# Mutating a minibinder against an Ancylostoma caninum SCP domain-containing protein

The target is an SCP domain-containing protein from Ancylostoma caninum.

Target sequence: MAALHFLLPTFVLLSAASAQQAPPAIGGEIQKLPDCSQLGASALPKKIRERLSTGVVVGAGNMKYDCNLEGFASIFLSNRSLYQVYTANMNIIQSEFEDVKTKDYKVRAFIRKAVKSWADLFFEIKGERSLFGCNYKLDGKKYKVVCLYM

Starting minibinder: DEELSPSQIAFLARQTTAAVERLLREIAGDPEKVARVYRHLAEVERTAPDVVDALRRTPLAVHEVAAS

The predicted pose of the binder on its target:
Amino acid sequence: MAALHFLLPTFVLLSAASAQQAPPAIGGEIQKLPDCSQLGASALPKKIRERLSTGVVVGAGNMKYDCNLEGFASIFLSNRSLYQVYTANMNIIQSEFEDVKTKDYKVRAFIRKAVKSWADLFFEIKGERSLFGCNYKLDGKKYKVVCLYM
Amino acid sequence: DEELSPSQIAFLARQTTAAVERLLREIAGDPEKVARVYRHLAEVERTAPDVVDALRRTPLAVHEVAAS
């Protein structure tokens, strides 16, 4: 009968409910960023991950960078409906920013504006979250970025 | 909403596989957890059929489940 087909979809929902665990940071002095190469084409370029991570840690305090949140951030930017299904029970807060890309508007300047725009959120989450991860894309004529905090 | 890329589908499939293996350990004999899981799966089946189809073609590591 078709009972086994229903069991497989049940397991998909639980992946959305599962919290991703990162190793605890040793005193916060050893914060090398992962390369997130398991994400393939969905991974941030290294320099963009470094700039976003620096802005978040300076603004919101020491948190561990998590490649699975970087992956979910990629889903957020492409398909909000699927993002919501997969993360519904993970208690994730997001910060997002978008801006029109003009001729001389480079991604470095966009990231600075995004991090600056999140100052109020950073004050609210400081000391309350332990994991974060980000992603970005250039969508037509717009830069878009999101960071997720768990 | 956009179609997911192959790398995005692979990422979600990996998250699903890891959660399924944890679920099999946690829900051994717990019918309340099973019922909650069934409710969530109905929603995912309506909203993410491409990911579900990929998972149906992938064998699970179910060494401790009576699959033999």
């Amino acid at each position: 009968m078709a009972a086994l087909h229903f069991l497989l979809p049940t397991f998909v929902l639980l992946s959305a409910a599962s919290a991703q665990q990162a190793p605890p940071a040793i005193g916060g002095e050893i914060q090398k960023l992962p390369d997130c190469s398991q994400l393939g084409a969905s991974a941030l370029p290294k320099k963009i991950r470094e700039r976003l991570s620096t802005g978040v840690v300076v603004g919101a305090g020491n948190m561990k960078y998590d490649c699975n949140l970087e992956g979910f951030a990629s889903i957020f930017l492409s398909n909000r409906s699927l993002y919501q299904v997969y993360t519904a029970n993970m208690n994730i807060i997001q910060s997002e920013f978008e801006d029109v890309k003009t001729k001389d508007y480079k991604v470095r300047a966009f990231i600075r504006k995004a991090v600056k725009s999140w100052a109020d959120l950073f004050f609210e989450i400081k000391g309350e979250r332990s994991l974060f991860g980000c992603n970005y894309k250039l969508d037509g004529k717009k830069y878009k970025v999101v960071c997720l905090y768990m | 909403d956009e179609e997911l890329s192959p790398s995005q589908i692979a990422f979600l499939a990996r998250q699903t596989t890891a959660a399924v293996e944890r679920l099999l350990r946690e829900i051994a004999g717990d019918p309340e957890k099973v019922a909650r899981v069934y409710r969530h799966l109905a929603e995912v089946e309506r909203t993410a059929p491409d990911v579900v189809d990929a998972l149906r073609r992938t064998p699970l590591a179910v060494h401790e489940v009576a699959a033999s």

All structures and outcomes here come from computation, and none has been measured in an experiment.

## Mutant 1: Q15Y

Binder Q15, in helix 1, hydrogen bonds to target N68 and rests against target F72. Is Q15Y deleterious to binding?

No, it is predicted to be advantageous, and the mutant becomes the working design. Y15 gives up the hydrogen bond and lies against both N68 and F72, a surface that its broad ring may cover better. The binder also shifts, with its Y38 leaving target F6 and its L41 leaving target L8 and P9.

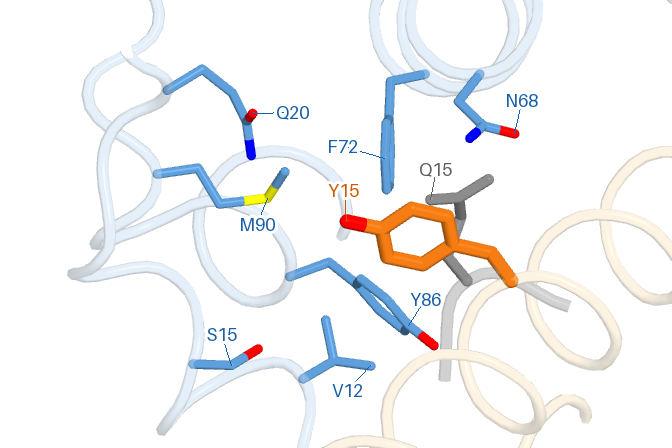
Q15Y, with the old side chain in gray, the new one in orange, and target residues including N68, F72 and Y86 in blue. Throughout, dashed lines are the polar contacts of just the one model drawn; the discussion ignores those that don't recur across predictions.

## Mutant 2: V65L

Binder V65, in helix 3, has no lasting contact with the target. If we introduce V65L, should we expect an improvement?

No, expect no meaningful change. The pose moves and binder A48 meets target L82, but leucine engages the target no more than valine does, which probably explains the result. The working design keeps V65.

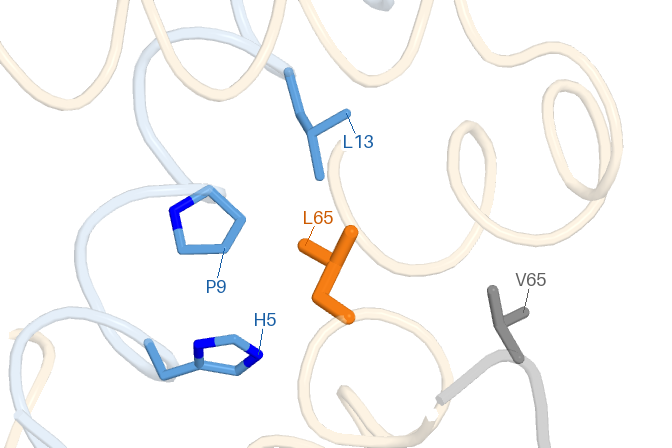
V65L, with the old binder laid onto the new pose, and target H5, P9 and L13.

## Mutant 3: Y38F

In the working design, Y38 of helix 2 makes no consistent contact with the target. Does Y38F make the binder stick better?

No, predicted binding stays roughly where it is, so Y38 remains. F38 finds no partner either, suggesting that the hydroxyl matters little. A shift brings binder S7 against target A41 and into a hydrogen bond with the target's S42 backbone, and binder L41 onto target T10, with no net benefit.

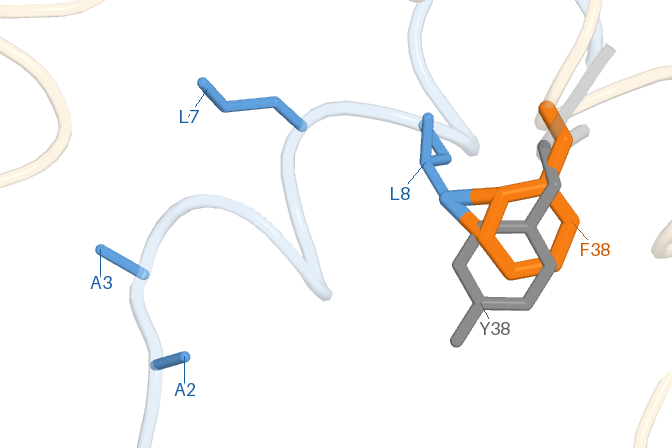
Y38F, shown with target A2, A3, L7 and L8.

## Mutant 4: F11V

Binder F11, in helix 1, nestles among target L39, N68, G71 and F72. After the F11V mutation, does binding go down?

Yes, predicted binding falls sharply, and the mutation is dropped. The mutant cannot be placed reliably on the target, so its contacts are unknown. A glycine such as target G71 leaves room for a large ring, and valine is probably too short to fill that space.

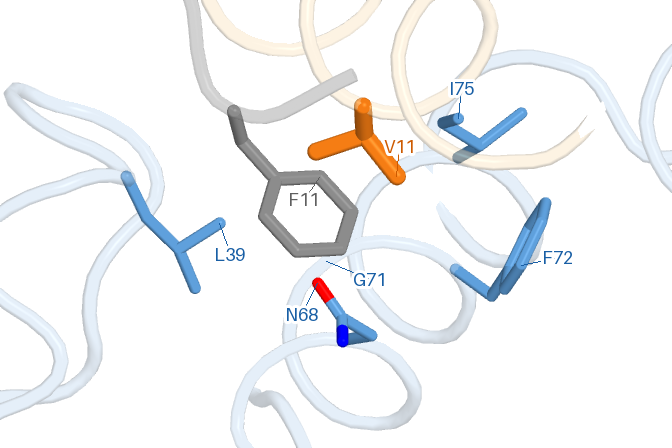
F11V, shown with target L39, N68, G71, F72 and I75.

## Mutant 5: A19E

A19, in helix 1 of the working design, has no stable partner on the target. Is A19E harmful to binding?

Yes, it is predicted to be harmful, and alanine stays. The binder changes position, but E19 gains no partner, so the contacts do not explain the decline. One possibility is that a charge is unwelcome near the target's hydrophobic N-terminal stretch.

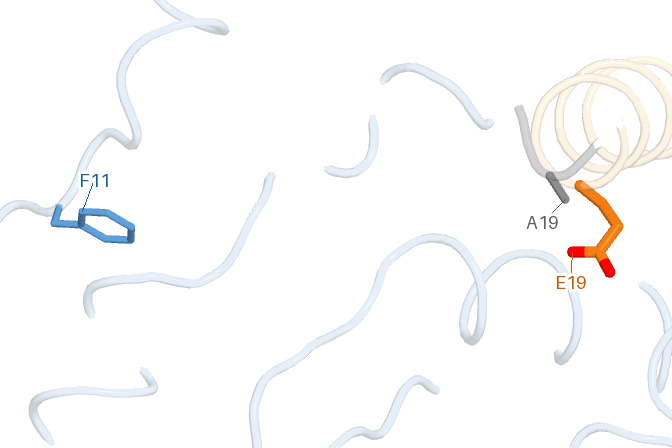
A19E, shown with target F11.

## Mutant 6: T58I

Binder T58, in helix 3, does not steadily touch the target. Should we expect T58I to improve the binder?

Yes, a large improvement is expected, and T58I joins Q15Y in the working design. I58 settles against target F11. In the rearranged complex, binder A13 also reaches target F11, binder Y38 meets target L4, and binder E45 meets target L7. Removing the polar threonine may favor this pose along a hydrophobic stretch of the target, so the gain need not come from isoleucine's own contact.

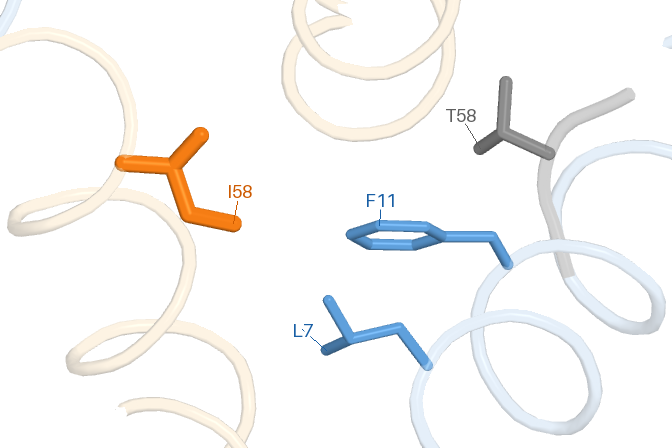
T58I, with the old binder laid onto the new pose, and target L7 and F11.

## Mutant 7: L12F

Binder L12, in helix 1, fits against target F72, I75 and Y86. Does L12F give the binder a better grip?

No, modelled binding is much worse, so leucine is retained. F12 keeps those neighbors and adds target L82, but the binder moves. Its V20, L24 and L41 gain hydrophobic contacts, its A13 and Y38 lose theirs, and its D1 loses a hydrogen bond to the target's S81 backbone. The ring is probably too bulky to fit without disturbing the rest of the interface.

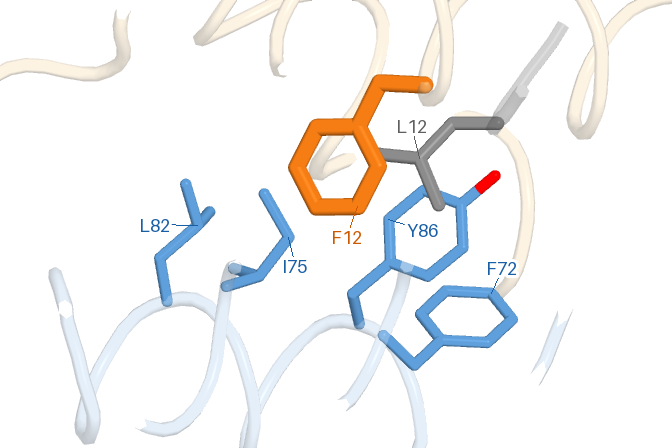
L12F, shown with target F72, I75, L82 and Y86.

## Mutant 8: P59M

Binder P59, in helix 3, leans on target Y86. Does binding drop after P59M?

No, it is predicted to rise instead, and the working design takes up the mutation. M59 touches target V85 as well as Y86, and its longer, flexible side chain likely covers this hydrophobic patch better. Elsewhere, binder S7 gains contacts with target A41 and S42, and binder L12 reaches target L82. Binder D1 and E2 give up some hydrogen bonding, and binder A13 leaves target F11.

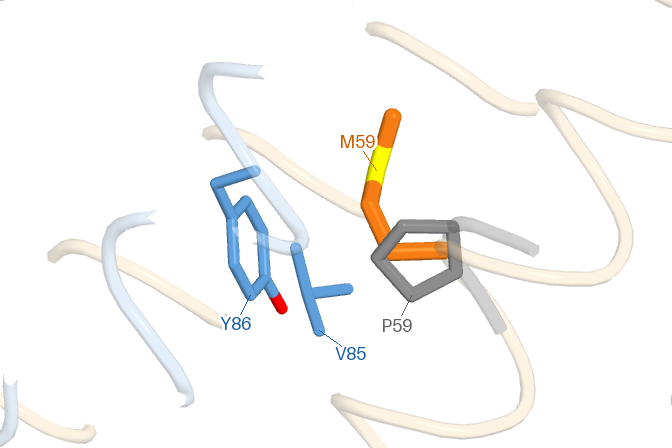
P59M, with the old binder laid onto the new pose, and target V85 and Y86.

## Mutant 9: I58R

Binder I58 lies against target F11. Is I58R deleterious to binding?

Yes, the prediction is strongly deleterious, and I58 stays. Arginine forms no lasting contact, and the pose changes. Despite some gains elsewhere, binder L12 loses target L82, and binder Y15 and L55 lose their interactions with target Y86. A long, charged side chain probably cannot be accommodated beside this nonpolar surface.

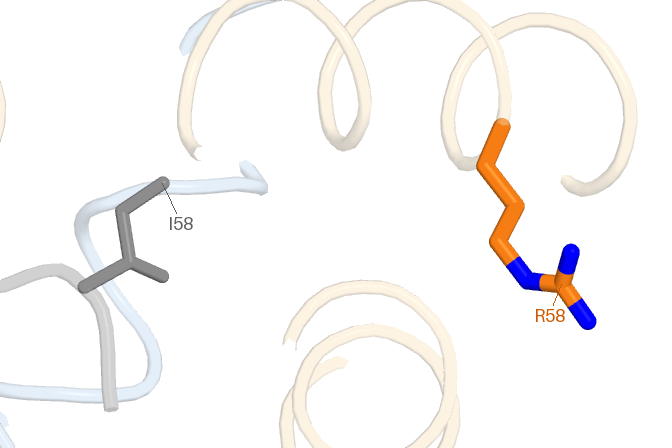
I58R, with the old binder laid onto the new pose and no target residue close enough to draw.

## Mutant 10: E45R

Binder E45, in helix 2, rests on target L8. If we reverse its charge with E45R, should the binder improve?

No, expect essentially the same binding. R45 no longer holds a contact with the target, which suggests that neither the contact with L8 nor the sign of the charge contributes much. The working design keeps E45.

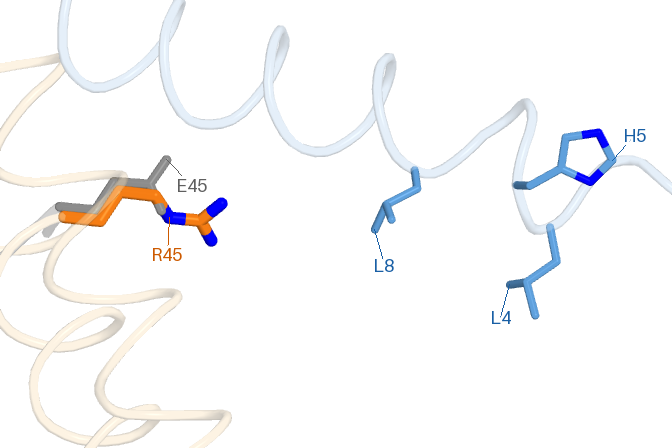
E45R, shown with target L4, H5 and L8.

## Mutant 11: V52I

Binder V52, in helix 3, only grazes target L82. Does V52I help the binder hold on?

No, computed binding is about the same, and valine is kept. I52 still just brushes L82, while binder L4 loses its contact with that residue. The extra carbon appears to add no useful packing.

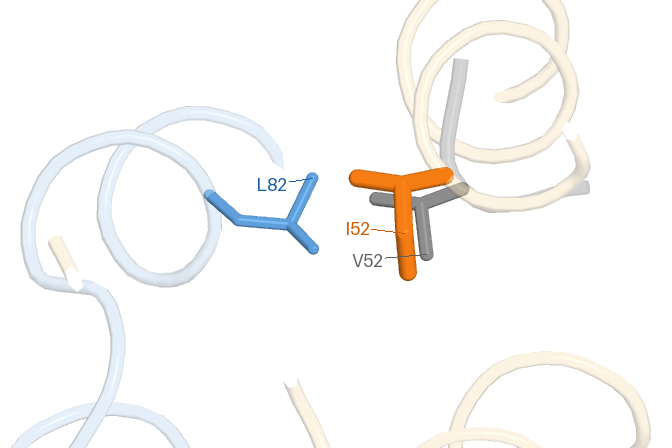
V52I, shown with target L82.

## Mutant 12: V51M

Binder V51, in helix 3, makes no persistent contact with the target. Does binding weaken after V51M?

No, it stays level in the prediction, and the mutation is not carried forward. M51 does reach target L4, but a contact so near the end of the target chain may be too peripheral to help.

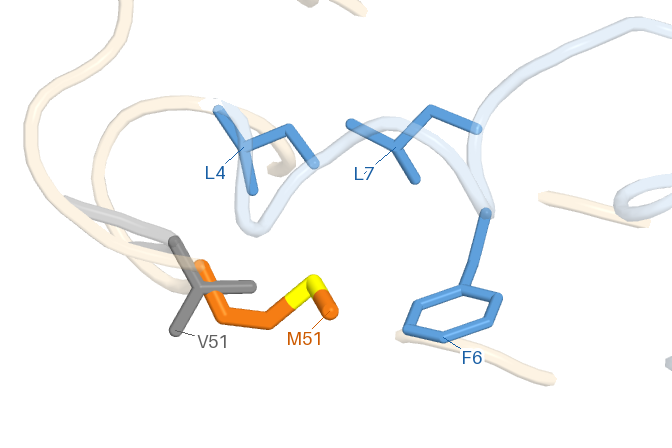
V51M, shown with target L4, F6 and L7.

## Mutant 13: I58A

Binder I58 contacts target F11 in the working design. Is trimming it with I58A detrimental?

No, it is predicted to be neutral, and the working design keeps I58. A58 loses the contact with target F11, while binder E2 gains a backbone hydrogen bond to target N79. Since alanine and isoleucine both fare far better than threonine or arginine, nonpolar character seems to matter more here than size.

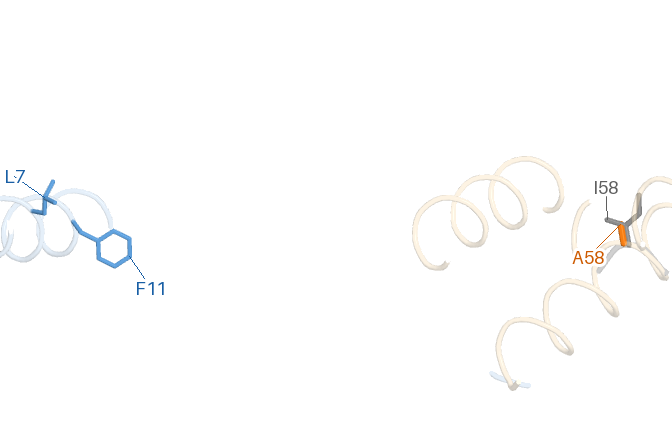
I58A, shown with target L7 and F11.

## Mutant 14: V20P

Binder V20, in helix 1, makes only glancing contact with target F11. Should we expect a better binder from V20P?

No, expect a steep decline, so V20 remains. P20 has no stable contact, and the binder shifts, losing the hydrogen bond from its S7 to the target's S42 backbone and the contact of its L12 with target L82. Proline cannot donate a backbone hydrogen bond and probably distorts the helix that carries much of the interface.

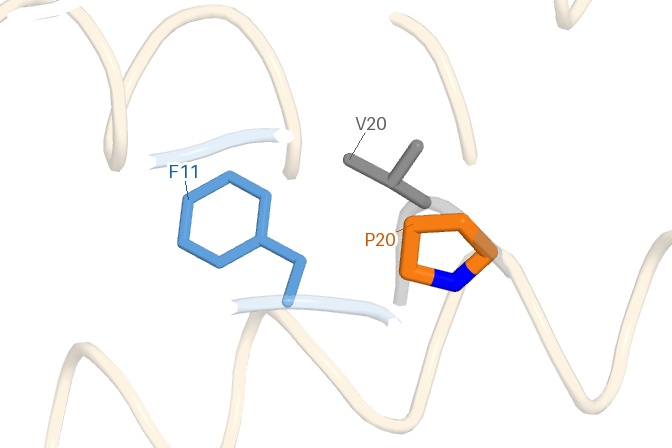
V20P, shown with target F11.

## Mutant 15: V51A

Binder V51 has no regular partner on the target. Does shortening it with V51A make the binder stick better?

No, predicted binding hardly moves, and the working design is unchanged. A51 has no partner either. Binder E45 picks up target L4, and binder S7 lets go of target A41. With methionine also neutral, this position appears tolerant of different sizes.

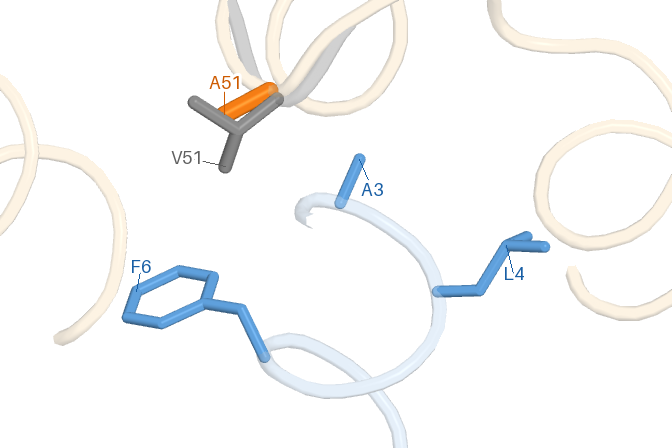
V51A, shown with target A3, L4 and F6.

## Mutant 16: S68D

Binder S68, in the loop at the C terminus, does not engage the target. After S68D, does binding go down?

No, it is predicted to hold level, and serine stays. D68 likewise makes no contact, and its charge is probably too far from the target to matter.

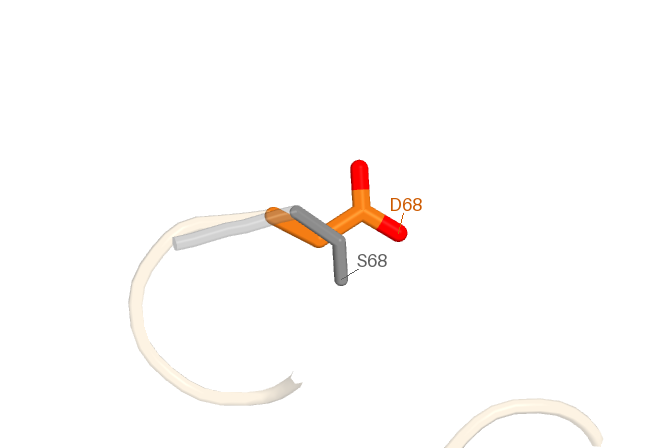
S68D, with no target residue close enough to draw.

## Mutant 17: R56M

Binder R56, in helix 3, lies across target L82 and V85. Is R56M damaging to binding?

No, the computed effect is neutral, and R56 is retained. M56 touches the same residues. Arginine probably uses the hydrocarbon part of its side chain here, a role that methionine can fill without the charge.

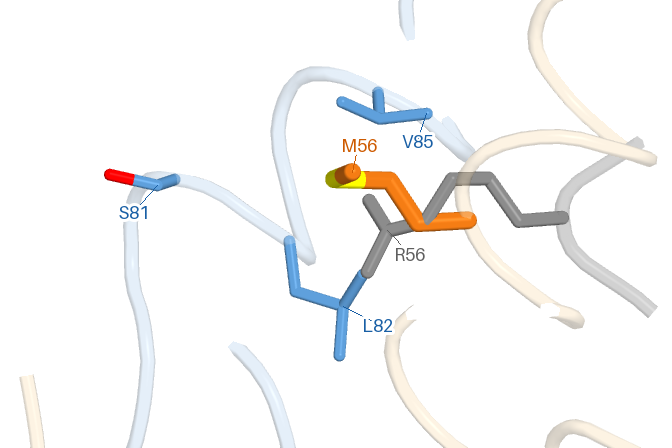
R56M, shown with target S81, L82 and V85.

## Mutant 18: L12W

Binder L12 now sits among target F72, I75, L82 and Y86. If we introduce L12W, should we expect an improvement?

No, expect a large decline, and leucine stays. W12 touches L82 and Y86 and hydrogen bonds to Y86, but loses F72 and I75. Binder L55 also loses its backbone hydrogen bond to target Y86, and binder R56 leaves target L82. As with phenylalanine, an aromatic side chain seems too large for this site.

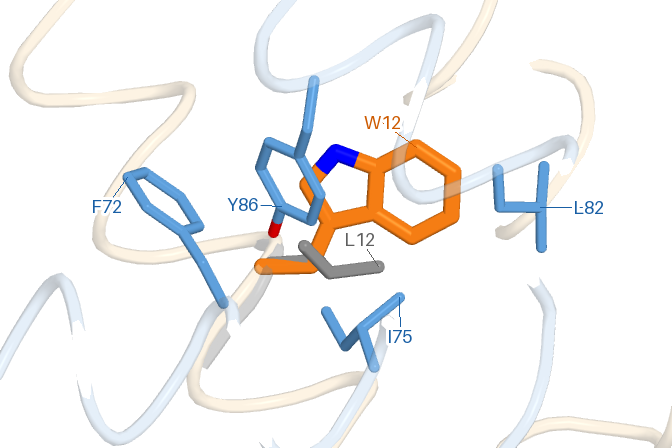
L12W, shown with target F72, I75, L82 and Y86.

## Which design comes out best?

The best design carries Q15Y, T58I and P59M. It is predicted to bind far better than the starting minibinder, and its interface is modelled with confidence.

Final sequence: DEELSPSQIAFLARYTTAAVERLLREIAGDPEKVARVYRHLAEVERTAPDVVDALRRIMLAVHEVAAS

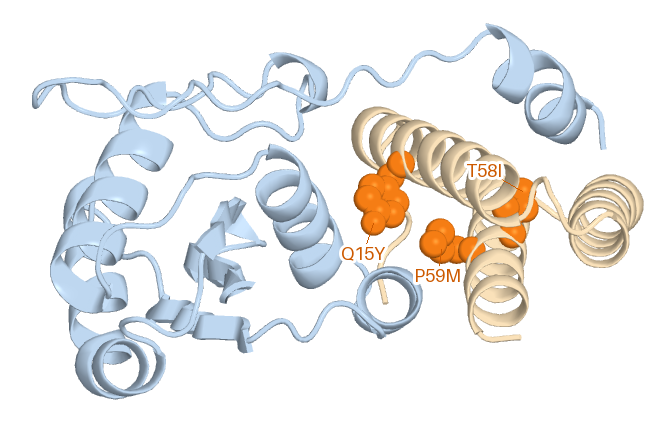
The whole final complex, with the target in pale blue, the binder in pale orange, and the side chains changed by Q15Y, T58I and P59M as orange spheres.

## What does this target want from a binder?

The predictions favor a closely fitted hydrophobic face on binder helix 1. Position 11 prefers phenylalanine to the smaller valine against target L39, G71 and F72. Position 12 prefers leucine among target F72, I75, L82 and Y86, and position 15 does better with tyrosine than glutamine beside target F72. Binder D1, E2, S7, Q8, R14 and T16 surround this face with modelled polar contacts, including a salt bridge from E2 to target K137, though their importance is untested.

On binder helix 3, the predictions favor a nonpolar residue, isoleucine or alanine, at position 58 near target F11, and methionine at 59 against target V85 and Y86. Position 56 accepts arginine or methionine. The mutations tried at binder positions 38, 45, 51, 52, 65 and 68 make little difference.

The changes to avoid in the binder, according to the predictions, are shrinking F11, putting an aromatic ring at 12, placing glutamate at 19 or proline at 20, and having threonine or arginine at 58.